# Learning from Variants of a Minibinder Against a STAS/SEC14 Domain Protein

The target is a STAS/SEC14 domain-containing protein from Desulfobulbales.

Target sequence: MDVRFDIDKEHKIITGVVSGALHRDVLLNMLAQLRIISSNNTGYNLLFDLRQTSLKSSQMHMYQVIDVLSSIVDLKEQLGDKIAHVAPDSEDRVEHALKIGALANIRGLNYEVFTDRDLAWKWLRE

Starting minibinder sequence: EDDDDDDEAVEELKEAFRAFRDEFRDYPGFEDFWELFKEEEHLFEKLFRKDRGSEGRRRLRRLFRAFQAALTDIYQDLKELFEEEDDD

A model of the two together, with the target as the first chain:
Amino acid sequence: MDVRFDIDKEHKIITGVVSGALHRDVLLNMLAQLRIISSNNTGYNLLFDLRQTSLKSSQMHMYQVIDVLSSIVDLKEQLGDKIAHVAPDSEDRVEHALKIGALANIRGLNYEVFTDRDLAWKWLRE
Amino acid sequence: EDDDDDDEAVEELKEAFRAFRDEFRDYPGFEDFWELFKEEEHLFEKLFRKDRGSEGRRRLRRLFRAFQAALTDIYQDLKELFEEEDDD
Repeated sequence: MDVRFDIDKEHKIITGVVSGALHRDVLLNMLAQLRIISSNNTGYNLLFDLRQTSLKSSQMHMYQVIDVLSSIVDLKEQLGDKIAHVAPDSEDRVEHALKIGALANIRGLNYEVFTDRDLAWKWLRE
Repeated sequence: EDDDDDDEAVEELKEAFRAFRDEFRDYPGFEDFWELFKEEEHLFEKLFRKDRGSEGRRRLRRLFRAFQAALTDIYQDLKELFEEEDDD
């Protein structure tokens, strides 16, 4: 499980690229890093690139997503208005991502699901 | 369109949250989860009460259906978690 952040100061976008099996501890570690990065780069939109990840229900349950999203909401004052979720292009992963997006939007996050990173990047710059 | 459809969506959500709590309220550890999770109902109700155009309301209804699907997954995951703990 690996997480890498790239910062685009021209467009004010923070990109988190995740690879490997998704599980709660790695996502919480990613958010701890995001807290620091977003405190030093305030008002930036987010792109989460999850295309190189795998998901097994025994490793990441939907109720654990609520904890992760609550941590993102806690950072809302440091973040821009848009969060893009780029999912692997498969039916199961897109359906899972849409559920995450629903939970996020209810919490007031402008969270959108894509399977094409270029379309996500374009949306973040609008 | 139509405030009646929005009221029905909110009422369905409230019933789902009541049933969810009633199912799990006696399980050890549920209370901590519920304190986080009950906020979802409140936030969702606030979202539906904002004044919106017809297109905004249609998008919100699609969001609601995705949210119901997420709730179903959470319910199944918690049921498995709590029943597995009881078996031990």

Every structure and every binding outcome here is computed, not measured, so read each effect as a prediction.

## The third helix, from Leu98 to Tyr63

Q: What's the binding verdict on Ala66Tyr?

A: Unfavorable: predicted binding is weaker, so the starting design remains the baseline. Ala66 sits on the binder's third helix, where its small side chain only grazes the target's Leu98, Lys99 and Ala102. Tyrosine is much larger and carries an aromatic ring, so it could in principle cover more of that patch. The model, however, gives no trustworthy placement for this variant. The contacts therefore can't say why it loses.

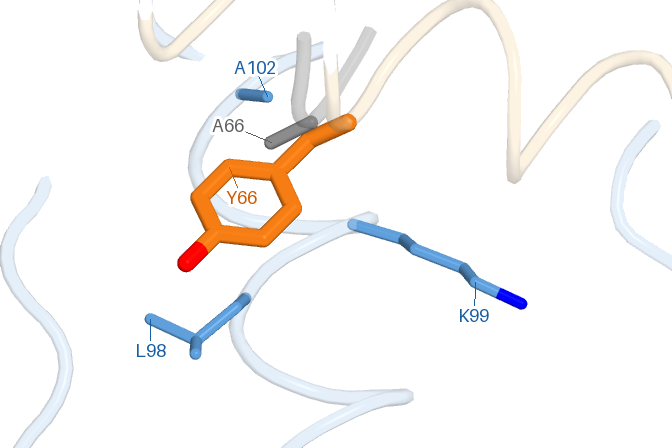
Ala66Tyr near the target's Leu98, Lys99 and Ala102, with the old side chain in gray, the new one in orange and the target in blue. In every panel, a dashed line is a polar contact in that particular model; the text goes by what most predictions agree on, which may be fewer bonds.

Q: Does the variant with Phe37Ile and Asp77Glu hold on to the target more tightly?

A: Seemingly yes; the prediction is a stronger binder, and both mutations carry forward into the new baseline. On the second helix, Phe37 packs against the target's Ile66, while Ile37 only skims it. On the third helix, Asp77 touches His61 and Tyr63 and hydrogen-bonds to the backbone of Met62. Glu77 keeps all of that, adds contact with Met62 itself, and also hydrogen-bonds to the backbone of Tyr63. A likely reason is reach: glutamate has the same charge as aspartate on a longer side chain. Still, the two mutations arrive together, so neither can claim the gain alone.

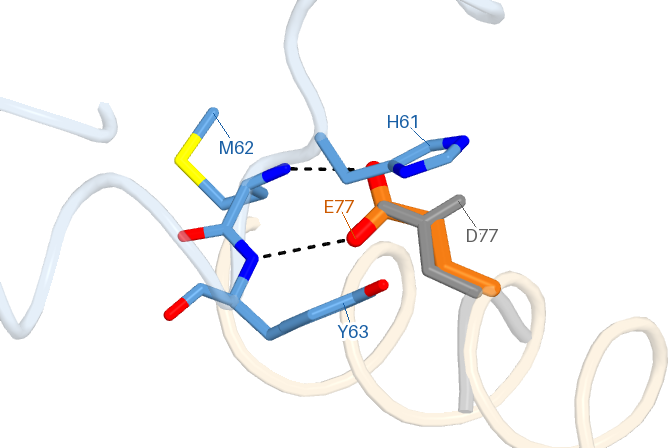
Asp77Glu beside the target's His61, Met62 and Tyr63.

Q: Would you be so kind as to tell me whether the variant with Phe33Tyr, Ala66Val, Phe67Ser and Ala70Met binds the target more tightly or more loosely than the baseline does?

A: Much more loosely, by prediction, and the baseline stands. Before the change, Phe33 on the second helix packs against the target's Tyr63. On the third helix, Phe67 covers Leu103 and Ile106, Ala70 lies against Lys99 and Leu103, and Ala66 makes only slight contact. None of the four replacements can be placed with confidence. Phe67Ser may contribute, since a small polar serine offers far less to two greasy target residues than a phenylalanine ring does. With four mutations at once, that remains a suspicion.

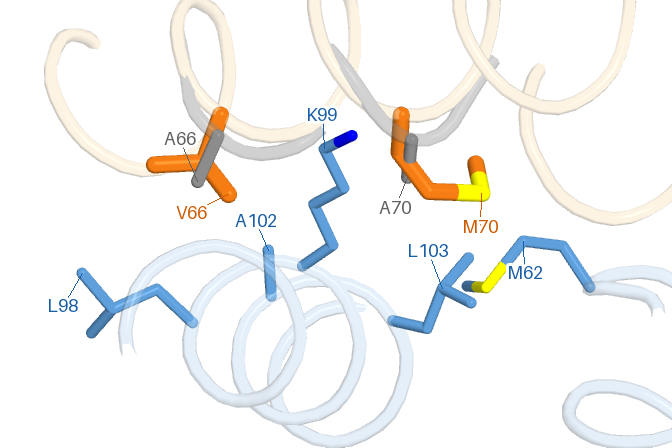
Ala66Val and Ala70Met near the target's Met62, Leu98, Lys99, Ala102 and Leu103.

Q: Relative to the baseline, is the variant with Leu43Ile, Phe67Trp and Glu77Ile a tighter or a looser binder of the target?

A: Looser, and by a wide margin in the prediction; nothing is carried forward. In the baseline, Leu43 on the second helix packs near the target's Ile106, and Phe67 covers Leu103 and Ile106. Glu77 contacts His61, Met62 and Tyr63 while hydrogen-bonding to the backbone of the last two. The variant has no dependable pose, so its new contacts are unknown. One plausible cost is at position 77, because isoleucine's side chain cannot form hydrogen bonds. The other two mutations could matter as well.

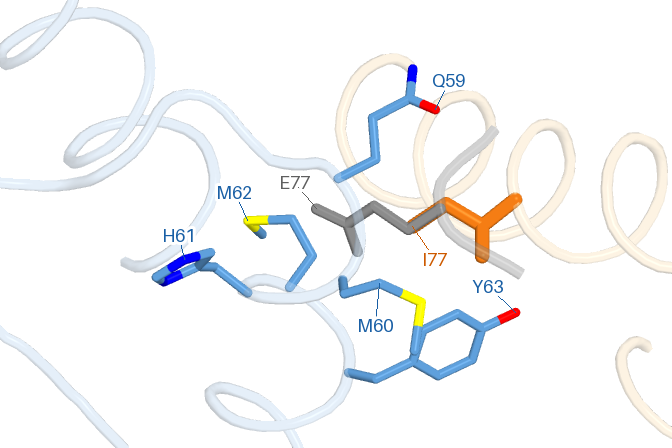
Glu77Ile near the target's Gln59, Met60, His61, Met62 and Tyr63.

Q: Does Ala66Tyr, now made on the baseline with Ile37 and Glu77, make this binder a weaker binder of the target?

A: No, a stronger one, according to the prediction, and Tyr66 joins the baseline. Where Ala66 only grazes its surroundings, Tyr66 packs firmly on the target's Leu98. Elsewhere, the binder's Arg59 gains a hydrogen bond to Asn105, while Phe33 loses its packing on Tyr63. The larger aromatic surface probably suits Leu98. The same mutation is unfavorable in the starting design, which differs only at positions 37 and 77. The contacts don't reveal why the background matters, but it evidently does in the model.

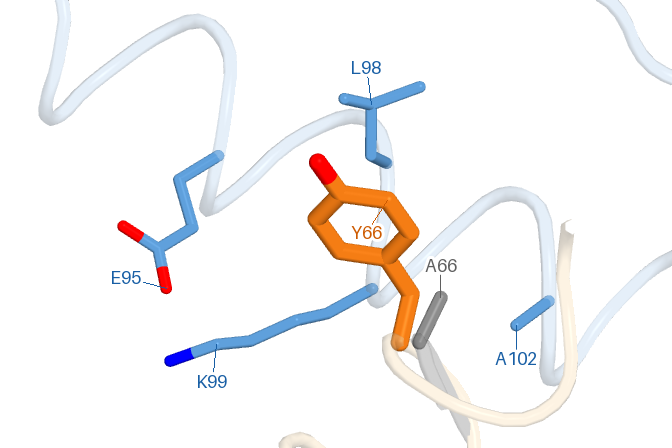
Ala66Tyr on the updated baseline, near the target's Glu95, Leu98, Lys99 and Ala102.

Q: What's the binding verdict on Leu43Phe, Arg59Met, Ala69Tyr and Glu77Ala together?

A: Strongly unfavorable: predicted binding is much weaker, and the baseline is kept. Leu43 packs on the target's Ile106, Arg59 hydrogen-bonds to Asn105, and Ala69 rests against Lys99. Glu77 holds the stretch from His61 to Tyr63. No confident placement exists for the variant. Alanine at 77 has no polar group in its side chain to replace glutamate's hydrogen bonds, which may be part of the loss. The other three mutations keep that from being a clean test.

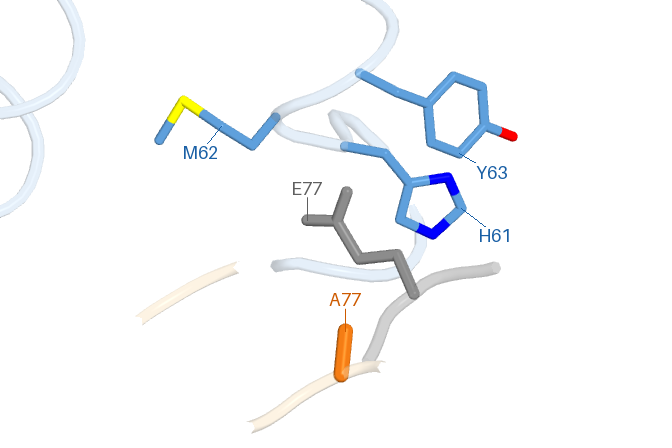
Glu77Ala laid onto the earlier design's pose, with the target's His61, Met62 and Tyr63.

## The second helix, facing Ile106 and Arg107

Q: Does the variant with His42Arg and Leu43Glu hold on to the target more tightly?

A: Seemingly not; its predicted grip loosens, and the baseline is unchanged. Residue 42 makes no steady contact with the target as either histidine or arginine. At 43, leucine packs on Ile106, whereas glutamate only brushes it. The binder's Glu40 gains packing on Arg107, but the variant still loses overall. A charged side chain is probably a poorer match than leucine for the greasy Ile106, though His42Arg comes along with it.

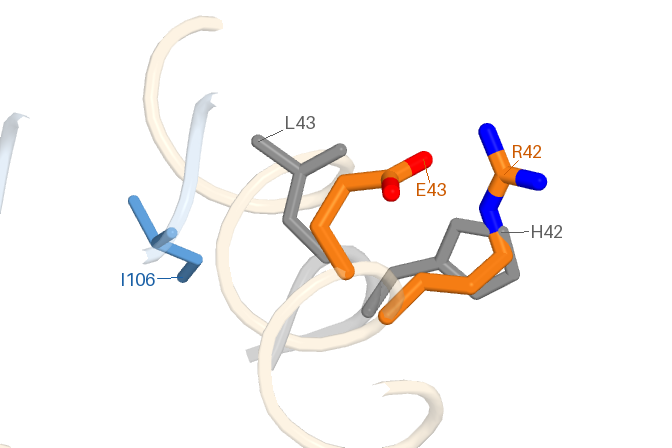
His42Arg and Leu43Glu near the target's Ile106.

Q: Would you be so kind as to tell me whether the variant with Glu12Lys and Leu43Glu binds more tightly or more loosely than the baseline does?

A: Much more loosely, the prediction says, so neither mutation is kept. Glu12 lies on the first helix and has no steady target contact before or after becoming lysine. This time Glu43 packs on both Ile106 and Arg107, Phe33 regains Tyr63, and Glu40 packs on Arg107. The contact picture looks richer, yet the outcome is poor, so the contacts don't explain it. Placing a charge beside hydrophobic Ile106 may still carry a cost.

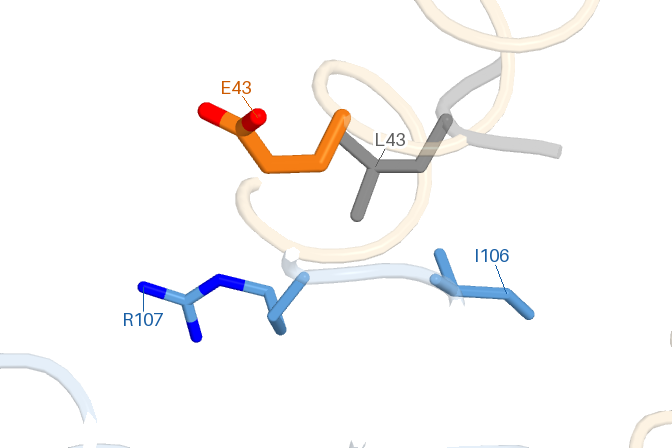
Leu43Glu beside the target's Ile106 and Arg107.

Q: Relative to the baseline, is the variant with Leu47Glu, Tyr66Phe, Phe67Tyr and Asp73Gln a tighter or a looser binder?

A: Looser, in the prediction, and the baseline stays put. Glu47 still packs on the target's Ile106, as Leu47 does. Phe66 still packs on Leu98, and Tyr67 still covers Leu103 and Ile106. The visible change is at 73, on the third helix. Asp73 packs on Met62 and Lys99 and forms a salt bridge with Lys99; Gln73 keeps Met62 but has only a hydrogen bond to the lysine. Losing the negative charge opposite Lys99 is a reasonable partial explanation, not an isolated one.

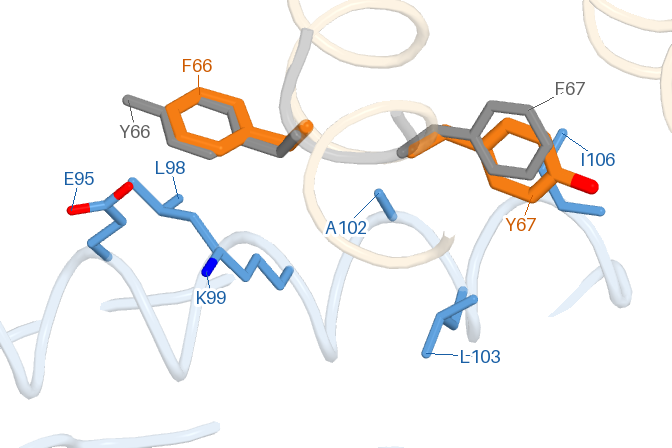
Tyr66Phe and Phe67Tyr near the target's Glu95, Leu98, Lys99, Ala102, Leu103 and Ile106.

Q: Do Glu40Gln, Arg59Gln and Ala70Pro make this binder a weaker binder of the target?

A: Yes, much weaker by prediction, and all three are dropped. Glu40 on the second helix has a salt bridge with the target's Arg107, and Arg59 hydrogen-bonds to Asn105. Ala70 packs on Met62, Lys99 and Leu103. The variant has no reliable pose. Proline is a well-known helix disrupter, so Ala70Pro may disturb the third helix itself, but the two polar swaps could contribute too.

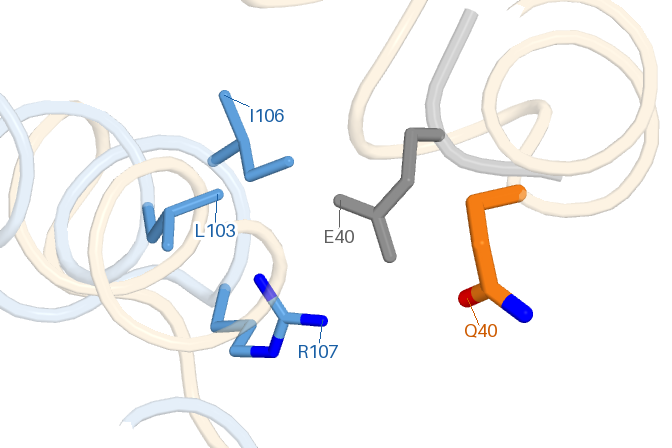
Glu40Gln laid onto the earlier design's pose, near the target's Leu103, Ile106 and Arg107.

Q: What's the binding verdict on Leu36Asn, Glu40Leu and Leu47Met together?

A: Favorable: binding is predicted to be stronger, and all three second-helix mutations enter the baseline. Asn36 keeps the packing on the target's Ile66 that Leu36 had, and Met47 keeps the packing on Ile106. Leu40 gives up Glu40's salt bridge with Arg107, but packs on both Ile66 and Arg107. Arg59 also loses its hydrogen bond to Asn105. Leucine's hydrophobic surface probably suits Ile66, which may offset the lost charge pairing. The shared gain can't be assigned to one mutation.

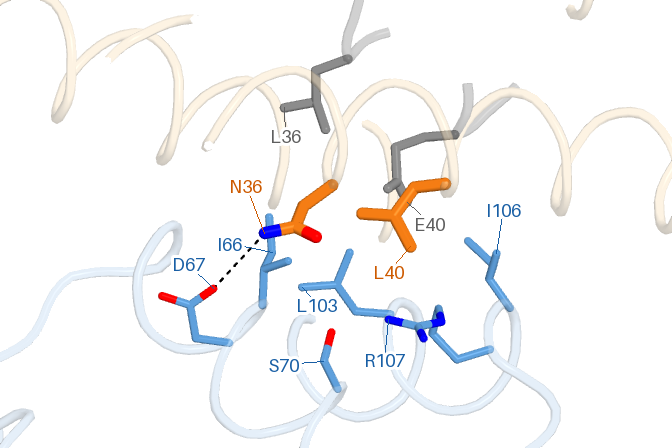
Leu36Asn and Glu40Leu near the target's Ile66, Asp67, Ser70, Leu103, Ile106 and Arg107.

## Both helices around Ala102, Lys99 and Tyr63

Q: Does the variant with Leu63Ile, Thr72Ala, Asp73Glu and Leu78Ala hold on to the target more tightly?

A: Seemingly yes, and by a large predicted margin; all four third-helix mutations become part of the baseline. Ile63 keeps leucine's packing on the target's Ala102 and Asn105 and adds Ile106. Glu73 preserves the salt bridge with Lys99 and the packing on Met62, though it no longer packs on the lysine. Residue 72 has no steady contact either way, and Ala78 loses only a slight touch on Tyr63. Arg59 regains its hydrogen bond to Asn105. Ile63's added hydrophobic contact may help, but the four changes aren't separated.

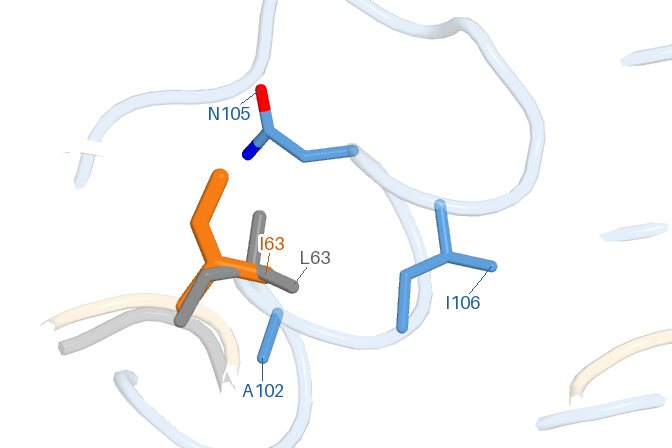
Leu63Ile beside the target's Ala102, Asn105 and Ile106.

Q: Would you be so kind as to tell me whether the variant with Phe33Pro and Ile74Ala binds the target more tightly or more loosely than the baseline does?

A: Far more loosely, if the prediction holds, and the baseline survives. Phe33 packs on the target's Tyr63, and Ile74 on the third helix packs on Met62 and Tyr63. The model can't settle on a pose for the variant. Alanine is smaller than isoleucine and offers less hydrophobic surface, which could hurt, but this pair alone can't separate that from the proline.

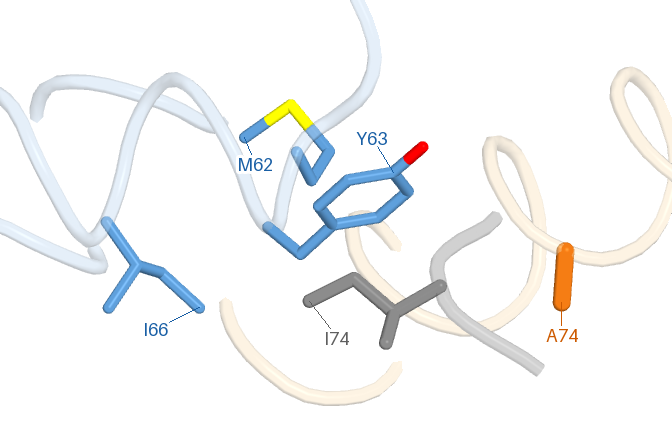
Ile74Ala near the target's Met62, Tyr63 and Ile66.

Q: Relative to the baseline, is the variant with Phe33Pro alone a tighter or a looser binder?

A: Looser, again by a large predicted margin, so Phe33 stays. This single mutation shows that the proline is enough to cause a major predicted loss without any change at 74. Phe33's packing on the target's Tyr63 can no longer be placed confidently. Proline both removes the aromatic ring and tends to disrupt helices, so either effect, or both, may be responsible.

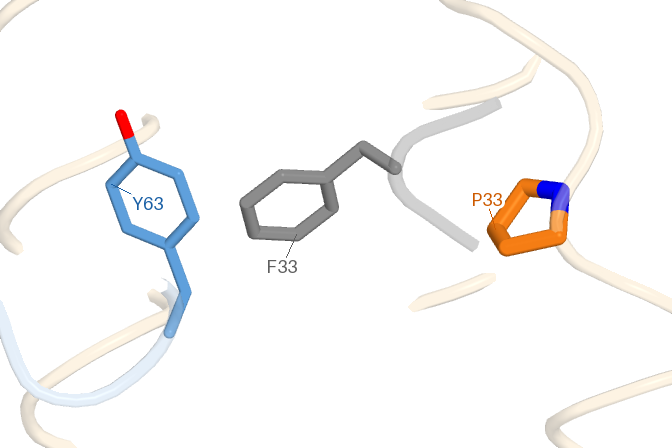
Phe33Pro laid onto the earlier design's pose, beside the target's Tyr63.

Q: Do Asn36Ile, Leu40Met, Leu43Phe and Ile63Leu make this binder a weaker binder of the target?

A: Yes, much weaker in the prediction, and none is carried forward. In the current baseline, Asn36 hydrogen-bonds to the target's Asp67; Ile36 packs on Ile66 instead. Met40 keeps Arg107 and picks up Leu103 and Ile106, but loses Ile66. Phe43 trades Arg107 for Ile106, and Leu63 retains only Ala102. Met47 also loses Ile106, and Arg59 loses Asn105. Isoleucine's inability to hydrogen-bond with Asp67 is one likely cost among several.

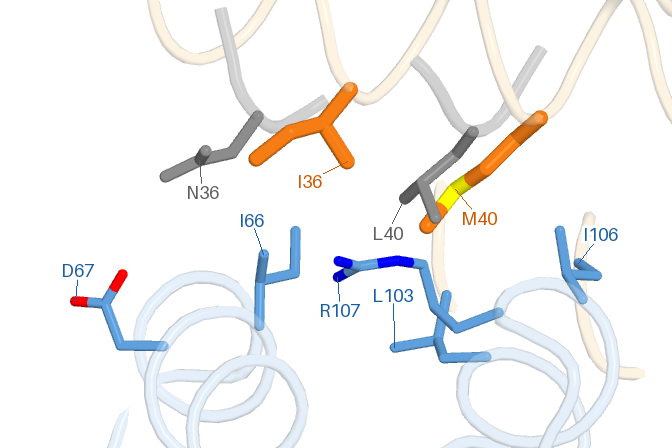
Asn36Ile and Leu40Met near the target's Ile66, Asp67, Leu103, Ile106 and Arg107.

Q: What's the binding verdict on Ile63Val, Ala70Gly, Glu73Ala and Glu77Lys together?

A: Strongly unfavorable: much weaker predicted binding, with the baseline retained. Ile63 packs on the target's Ala102, Asn105 and Ile106, and Ala70 on Lys99 and Leu103. Glu73 pairs with Lys99, while Glu77 holds His61, Met62 and Tyr63. The variant's pose isn't trustworthy. Removing the negative charge at 73 and reversing it at 77 probably hurts, though the share of each mutation is unknown.

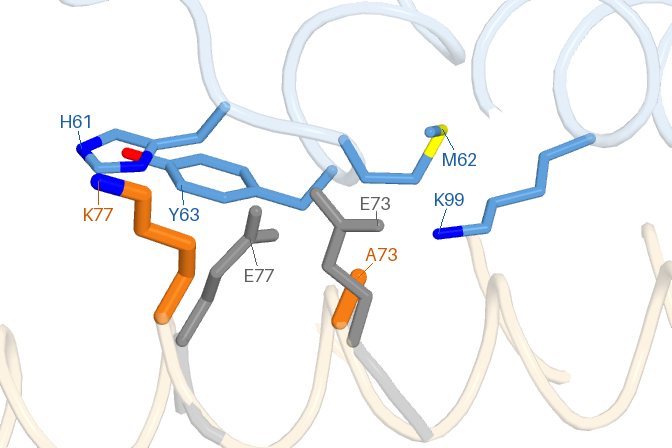
Glu73Ala and Glu77Lys laid onto the earlier design's pose, near the target's His61, Met62, Tyr63 and Lys99.

## The assembled interface

The best design overall is the baseline reached with Leu63Ile, Thr72Ala, Asp73Glu and Leu78Ala, added to the mutations kept before them. It is predicted to bind much more strongly than the starting design.

Final binder sequence: EDDDDDDEAVEELKEAFRAFRDEFRDYPGFEDFWENIKELEHLFEKMFRKDRGSEGRRRLRRIFRYFQAALAEIYQEAKELFEEEDDD

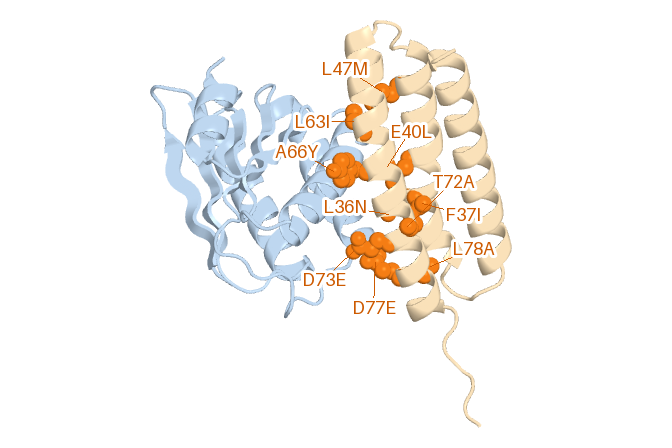
The whole final complex, with the target in pale blue, the binder in pale orange and the side chains that differ from the start as orange spheres.

## What this target wants from a binder

The predictions favor two binder helices that combine hydrophobic packing with a few well-placed polar groups. On the third helix, position 77 favors glutamate, which reaches the backbone of Met62 and Tyr63; variants with isoleucine, alanine or lysine there all fare badly, though always alongside other mutations. Position 73 favors an acid facing Lys99. Position 66 can use an aromatic residue against Leu98, but its benefit depends on the rest of the design. Phe67 covers Leu103 and Ile106, and isoleucine at 63 adds to that hydrophobic patch.

On the second helix, Phe33 meets Tyr63, and proline there is the clearest thing to avoid, since it fails even alone. Leucine at 40 and methionine at 47 belong to a favorable set, as does asparagine at 36, which can hydrogen-bond to Asp67. Position 43 favors leucine over glutamate in both variants that test it, each time with a second mutation. Beyond these, the predictions favor keeping proline out of the third helix and treating any lesson from a grouped change as provisional until that change is tried alone.